# Mutating a minibinder against an NTF2 fold immunity protein

The target is an NTF2 fold immunity protein domain-containing protein from Burkholderiaceae.

Target sequence: MSPIDRVKTFLRQMSEWETSFHAEKRSDAYKQDPNYRDQADRNAKSRLRTIFSENLSMKALNDLGAARLDTLGTGQPPEYDQAVLADTEAQSGSATNIEAVRQKGLKQRYRYTTIVEHDLPKIDDVSVWRGSSGKWERRHAI

Starting minibinder: QSLSKMSIDKLMKEFRFQADQALFDNEQGDRQLVRQLKQARQQFAQLFLRFKKQGKQNEQQNKRQLEQQFRQFQREFQ

The predicted pose of the binder on its target:
Amino acid sequence: MSPIDRVKTFLRQMSEWETSFHAEKRSDAYKQDPNYRDQADRNAKSRLRTIFSENLSMKALNDLGAARLDTLGTGQPPEYDQAVLADTEAQSGSATNIEAVRQKGLKQRYRYTTIVEHDLPKIDDVSVWRGSSGKWERRHAI
Amino acid sequence: QSLSKMSIDKLMKEFRFQADQALFDNEQGDRQLVRQLKQARQQFAQLFLRFKKQGKQNEQQNKRQLEQQFRQFQREFQ
């Protein structure tokens, strides 16, 4: 599995999770039944934790994943519908940087940093390009 | 339900639900308001995580701060 394959897999799984749970949060059952909502949230959180455990380094799971597991944030247009820019792949020491661009809404650029953890590429960090400052700004949550 | 009777875990769940409903009501129109709502949700979650890590330390003060943040959200976005 290549670092590019890791980032593509993460984005696909997150986009599927985001689209499915966003639609569920808009359903009448979710809005009107607190017991249904609690169960739906637990299920969505469990699915998201599985995605994070498969794709994130241990550091990124603890440092970046925790807030998303509490917000269970989703949006429209979907944030994780991103295209990986394969020609941006670059080694930086033992890490690999790969850029992606959000396909819909604001065309935000993301940079994913992968490391090797237990012989597999894992996402260790994420940054967003800030055009106003001309800098990559590290995100506090994935 | 009274916010003062909720645990910090319940405050986070209730805040998430109310913030998401506000986002859904506005996601087709007011892009600036949507950004502000997403920012408020993220700020609340970060505050919640910080206080959860502190455990019993300053528990009552931390809970009151979450309640105040939640009430401010309700005043600004209802």
């Amino acid at each position: 599995m290549s670092p590019i394959d890791r980032v593509k897999t993460f984005l696909r799984q997150m986009s599927e999770w985001e689209t499915s749970f966003h639609a569920e949060k808009r359903s009448d059952a979710y809005k009107q039944d607190p017991n249904y909502r609690d169960q739906a949230d637990r299920n969505a959180k469990s699915r998201l934790r599985t995605i994070f455990s498969e794709n994130l380094s241990m550091k990124a799971l603890n440092d970046l994943g925790a807030a998303r597991l509490d917000t269970l944030g989703t949006g429209q247009p979907p944030e994780y519908d991103q295209a990986v820019l394969a020609d941006t792949e670059a080694q930086s020491g033992s890490a690999t940087n790969i850029e992606a661009v959000r396909q819909k809404g604001l065309k935000q650029r993301y940079r994913y940093t992968t490391i090797v953890e237990h012989d597999l590429p894992k996402i260790d960090d994420v940054s967003v390009w800030r055009g106003s400052s001309g800098k990559w700004e590290r995100r506090h949550a994935i | 339900q009274s916010l003062s009777k909720m645990s910090i875990d319940k405050l986070m769940k209730e805040f998430r639900f109310q913030a998401d409903q506000a986002l859904f009501d506005n996601e087709q129109g007011d892009r600036q308001l949507v950004r502000q709502l997403k920012q408020a949700r993220q700020q609340f979650a970060q505050l919640f995580l910080r206080f959860k890590k502190q455990g019993k330390q300053n528990e009552q003060q931390n809970k009151r701060q979450l309640e105040q943040q939640f009430r401010q959200f309700q005043r600004e976005f209802q």

Every structure and binding outcome here was computed, not measured.

## Ala45His and Leu49Glu

Ala45His with Leu49Glu, both in the binder's second helix, was computed to be favorable. Ala45 had only grazed the target, whereas the larger histidine packed against target Thr71. Glu49 kept leucine's contact with target Ala67 and exchanged Ala66 for Ala141.

The pose also shifted, and binder Gln21 gained a hydrogen bond to the backbone of target Lys25. Either mutation could have been responsible, and both entered the working design.

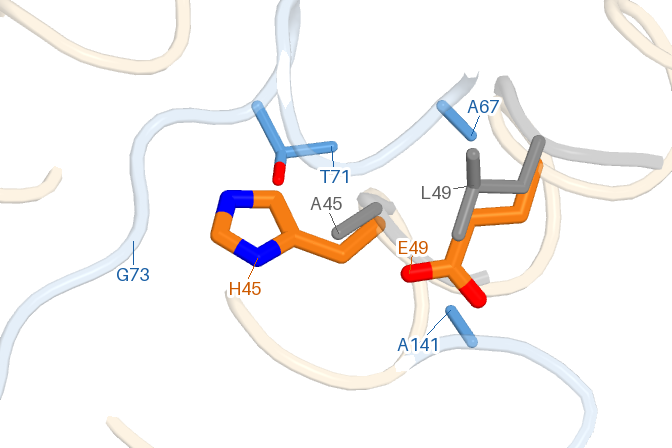
Leu49Glu and Ala45His near target Ala67, Thr71 and Ala141, with the old binder laid onto the new pose (old side chains gray, new orange, target residues blue). In every panel, a dashed line is a polar contact in that particular model; the text counts only contacts that most of the models share.

## Glu49Leu, Gln57Lys and Arg71Lys

With Glu49Leu, Gln57Lys and Arg71Lys, predicted affinity was essentially unchanged. Leu49 lay against target Ala67 and Thr71, while binder positions 57 and 71 made no lasting contact before or after. Binder Lys53 gained a salt bridge to target Asp63 but lost its hydrogen bond to the backbone of target His140. Gains and losses may have canceled, and the working design stayed as it was.

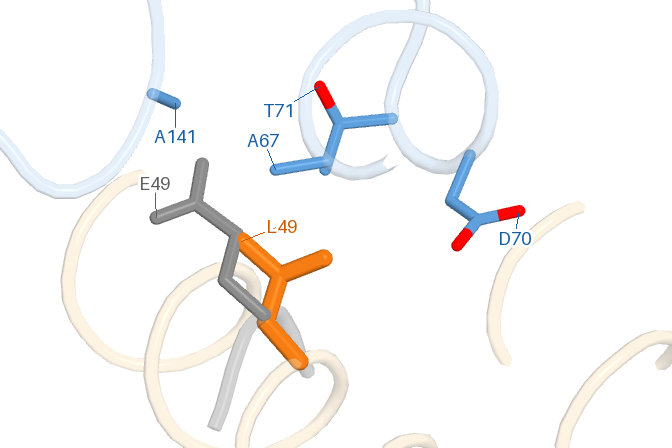
Glu49Leu beside target Ala67, Asp70, Thr71 and Ala141.

## Asp20Gln, Lys38Leu and Lys53Trp

Predicted affinity was far lower for Asp20Gln, Lys38Leu and Lys53Trp. In the first helix, Gln20 replaced a salt bridge to target Lys25 with a hydrogen bond. In the second, Leu38 lost a marginal touch on target Gln76, and Trp53 gave up lysine's hydrogen bonds to the backbone of target Asp63 and His140.

Binder Phe17 also came away from target Tyr30 and Lys31. Weakened polar anchors on both helices could explain the drop, and the variant was discarded.

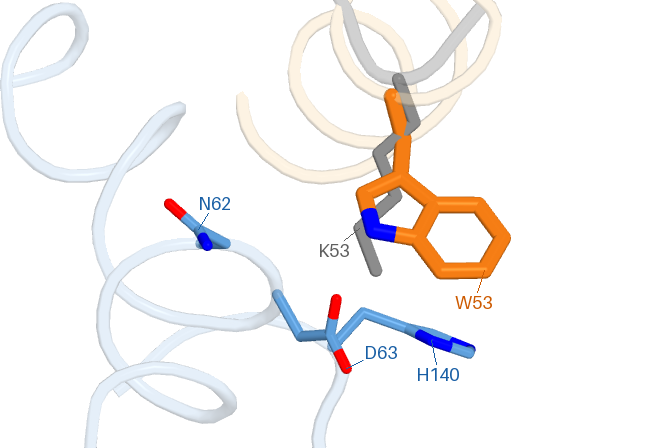
Lys53Trp near target Asn62, Asp63 and His140.

## Asp30Asn and Leu33Val

Asp30Asn, in a binder loop, and Leu33Val, in the second helix, were together computed to be unfavorable and were not kept. Neither position held a steady target contact in either form. Binder Glu49 lost touch with target Ala141, but the contacts offered little explanation. Valine's weaker preference for helices may have mattered.

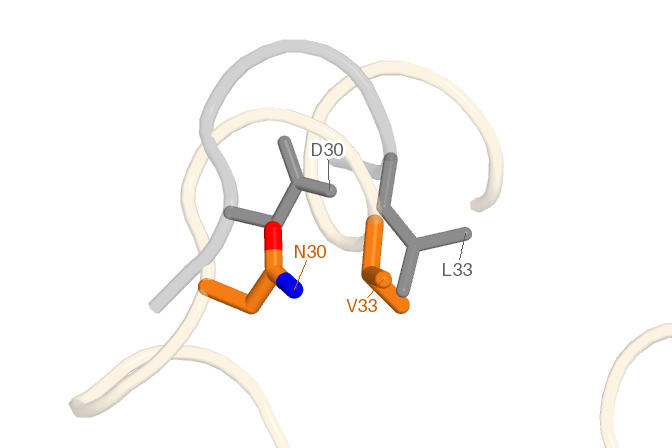
Asp30Asn and Leu33Val, with no target residue close enough to be drawn.

## Lys13Glu and Asp20Thr

Combining Lys13Glu with Asp20Thr sent predicted affinity much lower. These first-helix positions had formed salt bridges, Lys13 with target Asp38 and Asp20 with target Lys25. The variant could not be placed reliably on the target and was dropped. Glutamate would presumably repel Asp38, and neutral threonine cannot form a salt bridge.

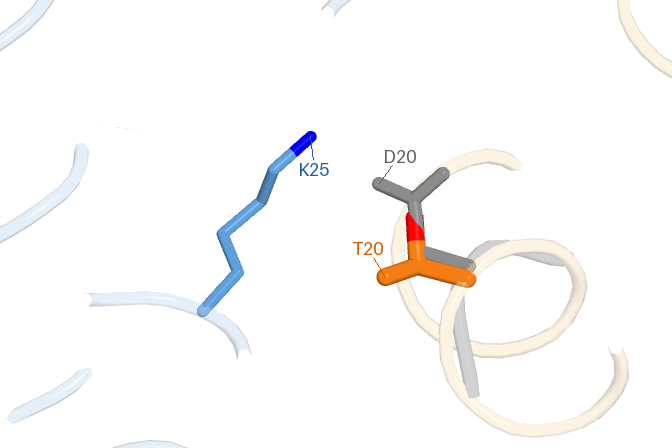
Asp20Thr beside target Lys25, with the variant laid onto the earlier design's pose.

## Gln21Asp and Glu49Phe

The model judged Gln21Asp with Glu49Phe strongly unfavorable. Binder Gln21 had hydrogen-bonded to the backbone of target Lys25 and rested against Lys31. The shorter aspartate, lacking an amide donor, only brushed Lys31.

Phe49 added target Thr71 to its contacts with Ala67 and Ala141, while binder Lys53 lost its bond to target His140. The extra packing apparently did not offset the lost hydrogen bonds, so neither mutation was retained.

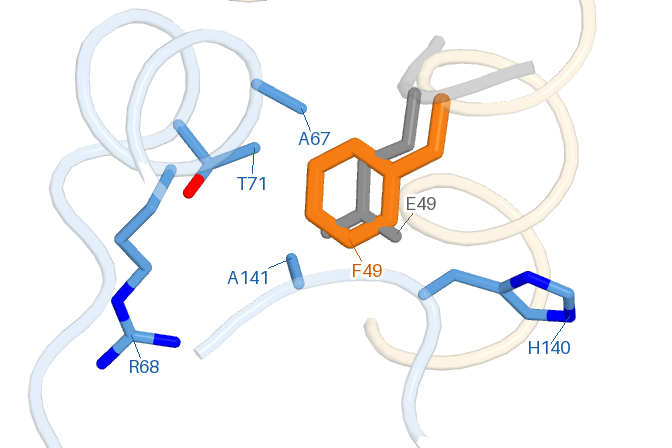
Glu49Phe among target Ala67, Thr71, His140 and Ala141.

## Phe24Glu, Phe48Leu and Glu49Tyr

Phe24Glu, Phe48Leu and Glu49Tyr gave a far lower predicted affinity. Binder Phe24 had packed against target His22, Lys25 and Arg26, and Phe48 against target Asp70 and Thr71. No trustworthy pose emerged, and the variant was set aside. Aromatic rings can cover the nonpolar stretches of polar side chains, so losing both may have been costly, though tyrosine's bulk could also have contributed.

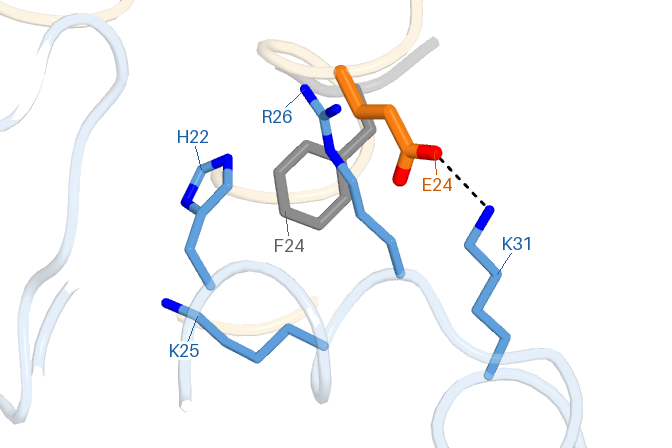
Phe24Glu near target His22, Lys25, Arg26 and Lys31.

## Glu49Arg and Lys53Arg

Introducing Glu49Arg and Lys53Arg was computed to be unfavorable. Arg49 retained target Ala67 but not Ala141. Arg53 lost the backbone hydrogen bonds to target Asp63 and His140, and binder Lys52 lost its salt bridge to target Asp70. Positive charge alone seemed insufficient at position 53, where lysine's compact tip may fit better. The working design was unchanged.

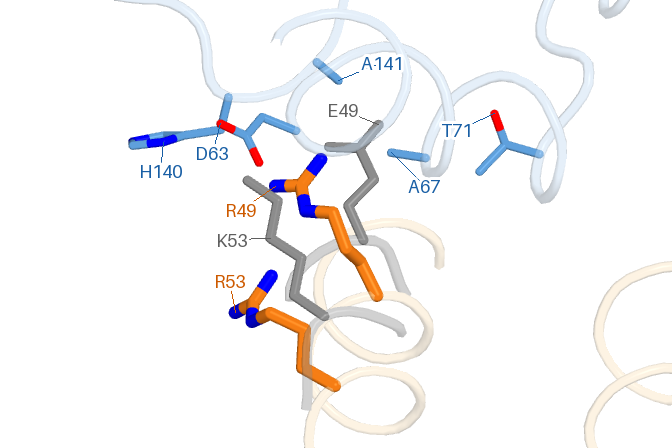
Glu49Arg and Lys53Arg near target Asp63, Ala67, His140 and Ala141.

## Arg16Tyr and Arg41Lys

For Arg16Tyr with Arg41Lys, predicted affinity fell sharply. Binder Arg16, in the first helix, had formed a salt bridge with target Asp41, hydrogen-bonded to the backbone of Asp70 and Thr71, and packed against Leu72. Binder Arg41, in the second, had bonded to the backbone of target Thr74.

The variant had no dependable pose and was rejected. Tyrosine lacks arginine's charge and multiple hydrogen-bond donors, making it the likelier cause.

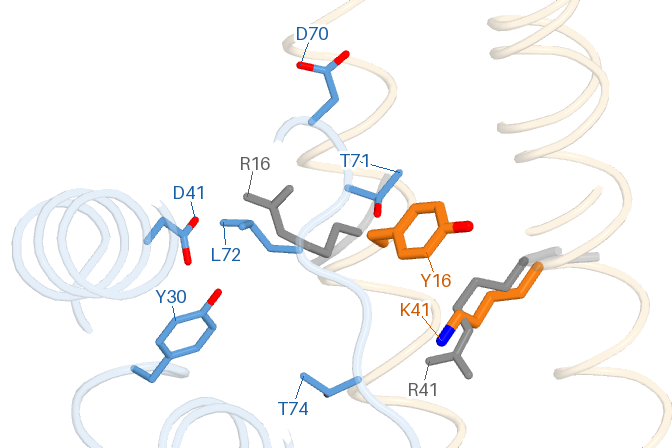
Arg16Tyr and Arg41Lys around target Asp41, Asp70, Thr71, Leu72 and Thr74.

## Arg16Lys, Phe24Ala and Glu27Asp

Arg16Lys, Phe24Ala and Glu27Asp were computed to be highly unfavorable as a set. The pose became uncertain, and none was adopted. Lys16 kept the charge but not arginine's broad, flat head, and Ala24 removed the ring. In the binder's loop, the shorter Asp27 might not reach target Arg26, Glu27's salt-bridge partner. Their individual effects could not be separated.

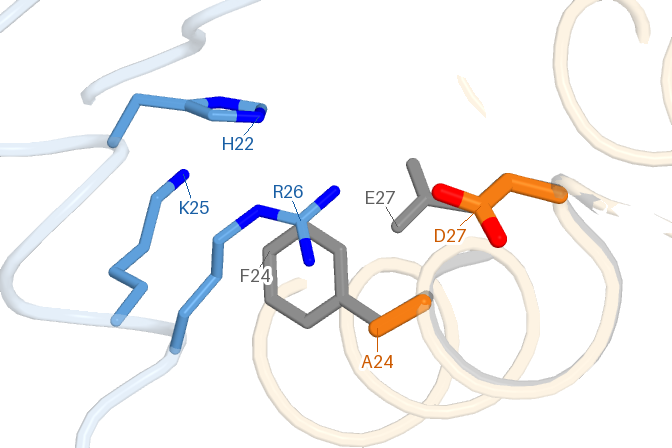
Phe24Ala and Glu27Asp near target His22, Lys25 and Arg26, with the variant laid onto the earlier design's pose.

## Arg16Ile, Glu27Lys and Arg41Tyr

Predicted affinity was also much lower with Arg16Ile, Glu27Lys and Arg41Tyr, and this variant was abandoned. The model found no convincing placement. Isoleucine cannot reproduce Arg16's polar bonds, Lys27 would probably repel target Arg26, and Tyr41 might not preserve the bond to target Thr74.

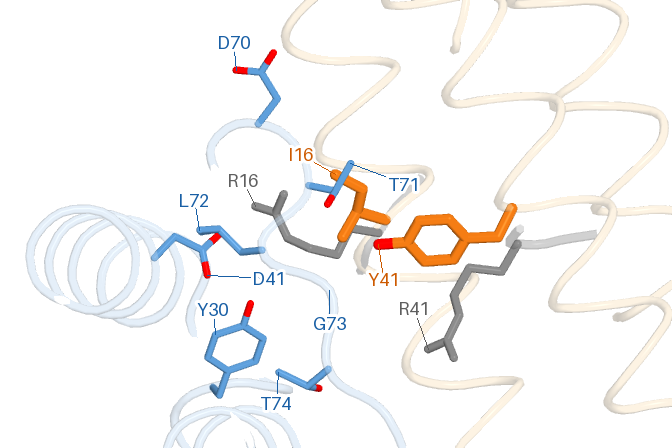
Arg16Ile and Arg41Tyr near target Asp41, Asp70, Thr71, Leu72 and Thr74.

## Arg41Lys, Glu49Leu and Lys63Arg

Arg41Lys, Glu49Leu and Lys63Arg brought higher predicted affinity and became part of the working design. Lys41 preserved the hydrogen bond to the backbone of target Thr74, despite sitting near the like-charged target Lys25. Leu49 packed against target Ala67 and Thr71, and Arg63, in the binder's third helix, made no steady contact.

Binder Arg16, Lys52 and Lys53 each lost a polar interaction, so the contacts did not explain the gain. Still, the tolerance of Lys41 here pointed to Arg16Tyr as the problem in the earlier pair.

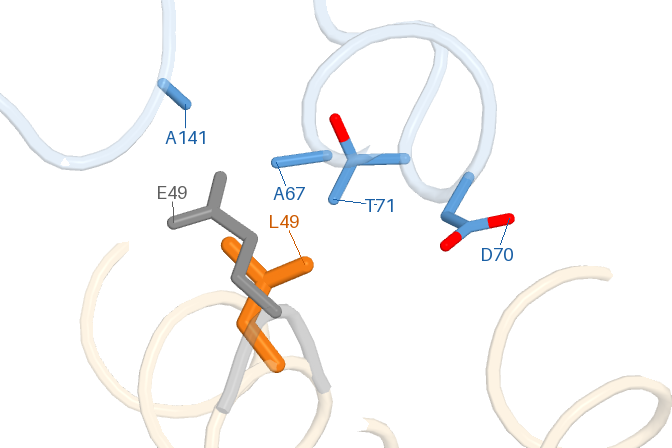
Glu49Leu beside target Ala67, Asp70, Thr71 and Ala141.

## Arg16Met and Gln21Tyr

The pairing of Arg16Met and Gln21Tyr was computed to be very unfavorable. It yielded no reliable complex and was not carried forward. Methionine might mimic arginine's packing on target Leu72, but not its salt bridge to target Asp41. Tyrosine probably could not match Gln21's bond to the backbone of target Lys25.

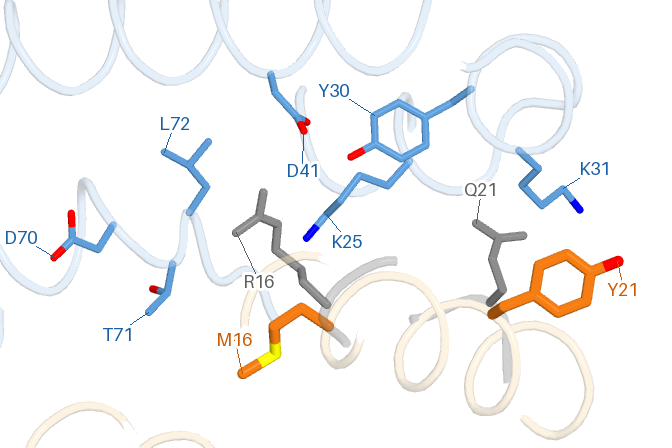
Arg16Met and Gln21Tyr near target Lys25, Lys31, Asp41 and Leu72.

## Leu49Thr and Gln60Glu

With Leu49Thr and Gln60Glu, predicted affinity was higher, and both joined the working design. The smaller Thr49 kept target Ala67 and let go of Thr71, while third-helix position 60 remained without a steady contact.

Binder Arg16 regained its hydrogen bond to the backbone of target Asp70, and binder Lys52 packed against target Ala67 and restored its salt bridge to Asp70. Threonine may have made room for its neighbors, although an indirect effect of Glu60 could not be excluded.

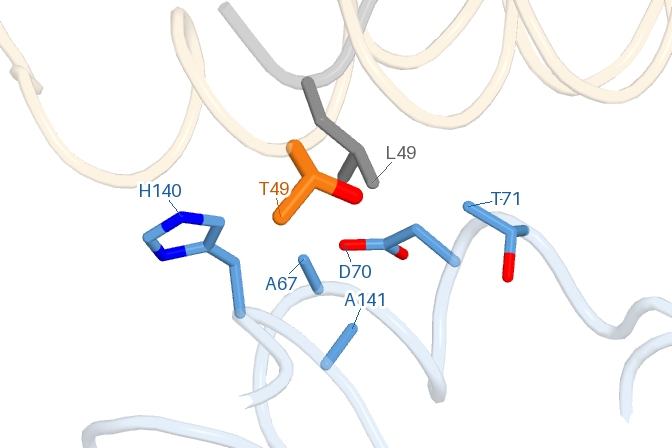
Leu49Thr near target Ala67, Asp70, Thr71 and Ala141.

## Phe24Ala and Glu27Arg

Phe24Ala plus Glu27Arg left predicted affinity far lower, with no credible pose, so the working design stood. Alanine could hardly cover target His22, Lys25 and Arg26 as the ring had, and Arg27 would bring a positive charge to target Arg26. Both mutations plausibly undermined the same patch.

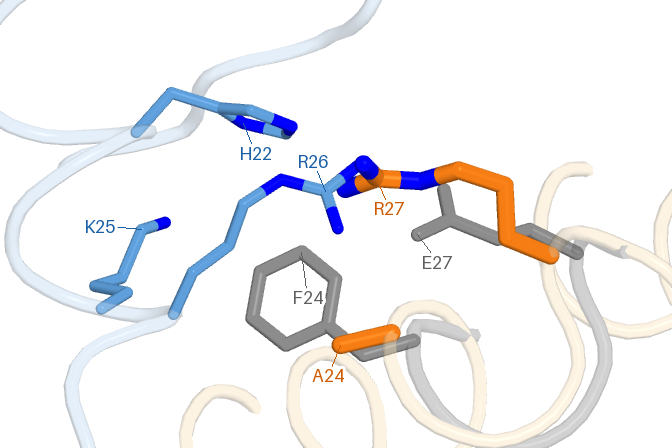
Phe24Ala and Glu27Arg near target His22, Lys25 and Arg26, with the variant laid onto the earlier design's pose.

## Ser7Thr, His45Glu and Thr49Leu

The combination of Ser7Thr, His45Glu and Thr49Leu was computed to be unfavorable and was not kept. Binder loop position 7 made no lasting contact either way. Glu45 lost histidine's packing on target Thr71 and merely skimmed Gly73, while Leu49 reached Thr71 again.

Binder Arg16 lost its backbone bond to target Asp70, Lys52 left target Ala67, and Lys53 lost its bond to target Asp63. This partly reversed the gains seen with Thr49, though losing His45 may have mattered as much.

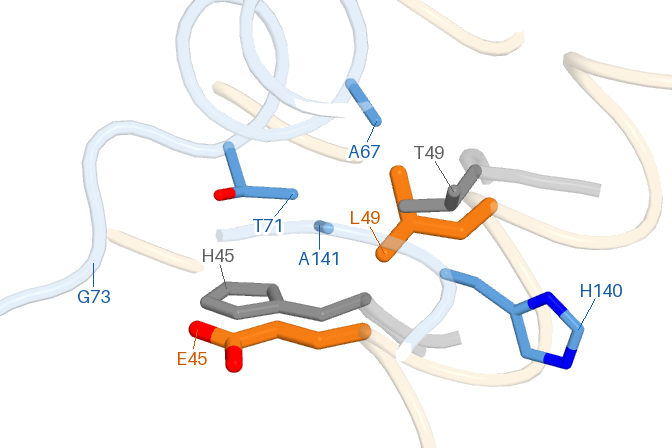
Thr49Leu and His45Glu near target Ala67, Thr71 and Gly73.

## The final design

The best design overall carried Arg41Lys, Ala45His, Leu49Thr, Gln60Glu and Lys63Arg. Its predicted affinity was far higher than the starting design's, and its interface was modelled with confidence.

Final sequence: QSLSKMSIDKLMKEFRFQADQALFDNEQGDRQLVRQLKQAKQQFHQLFTRFKKQGKQNEEQNRRQLEQQFRQFQREFQ

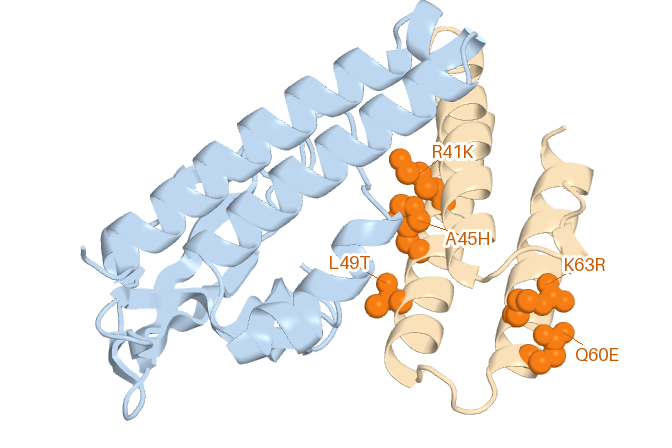
The final complex, with the target pale blue, the binder pale orange and side chains that differ from the start as orange spheres.

## What this target wants

On the binder's first helix and the following loop, the predictions favor matched charges: Arg16 for target Asp41 and the Asp70 and Thr71 backbone, Lys13 for target Asp38, Asp20 for target Lys25, and Glu27 for target Arg26. They also favor an amide at 21 for the target's Lys25 backbone, and aromatic packing from Phe24 on target His22, Lys25 and Arg26. Phe17, never mutated, covered target Tyr30, Lys31 and Arg37.

On the second helix, they favor lysine or arginine at 41 for target Thr74, His45 and Phe48 around target Thr71, and Lys53 for the target's Asp63 and His140 backbone. Lys52, also never mutated, paired with target Asp70. Position 49 accepted glutamate, leucine or threonine against target Ala67, with threonine in the best design.

The predictions argue against replacing Arg16 or Phe24, removing or reversing the paired charges, and putting aromatics or arginine at 49 or bulkier residues at 53. Because mutations always came in groups, these preferences are inferences rather than isolated effects.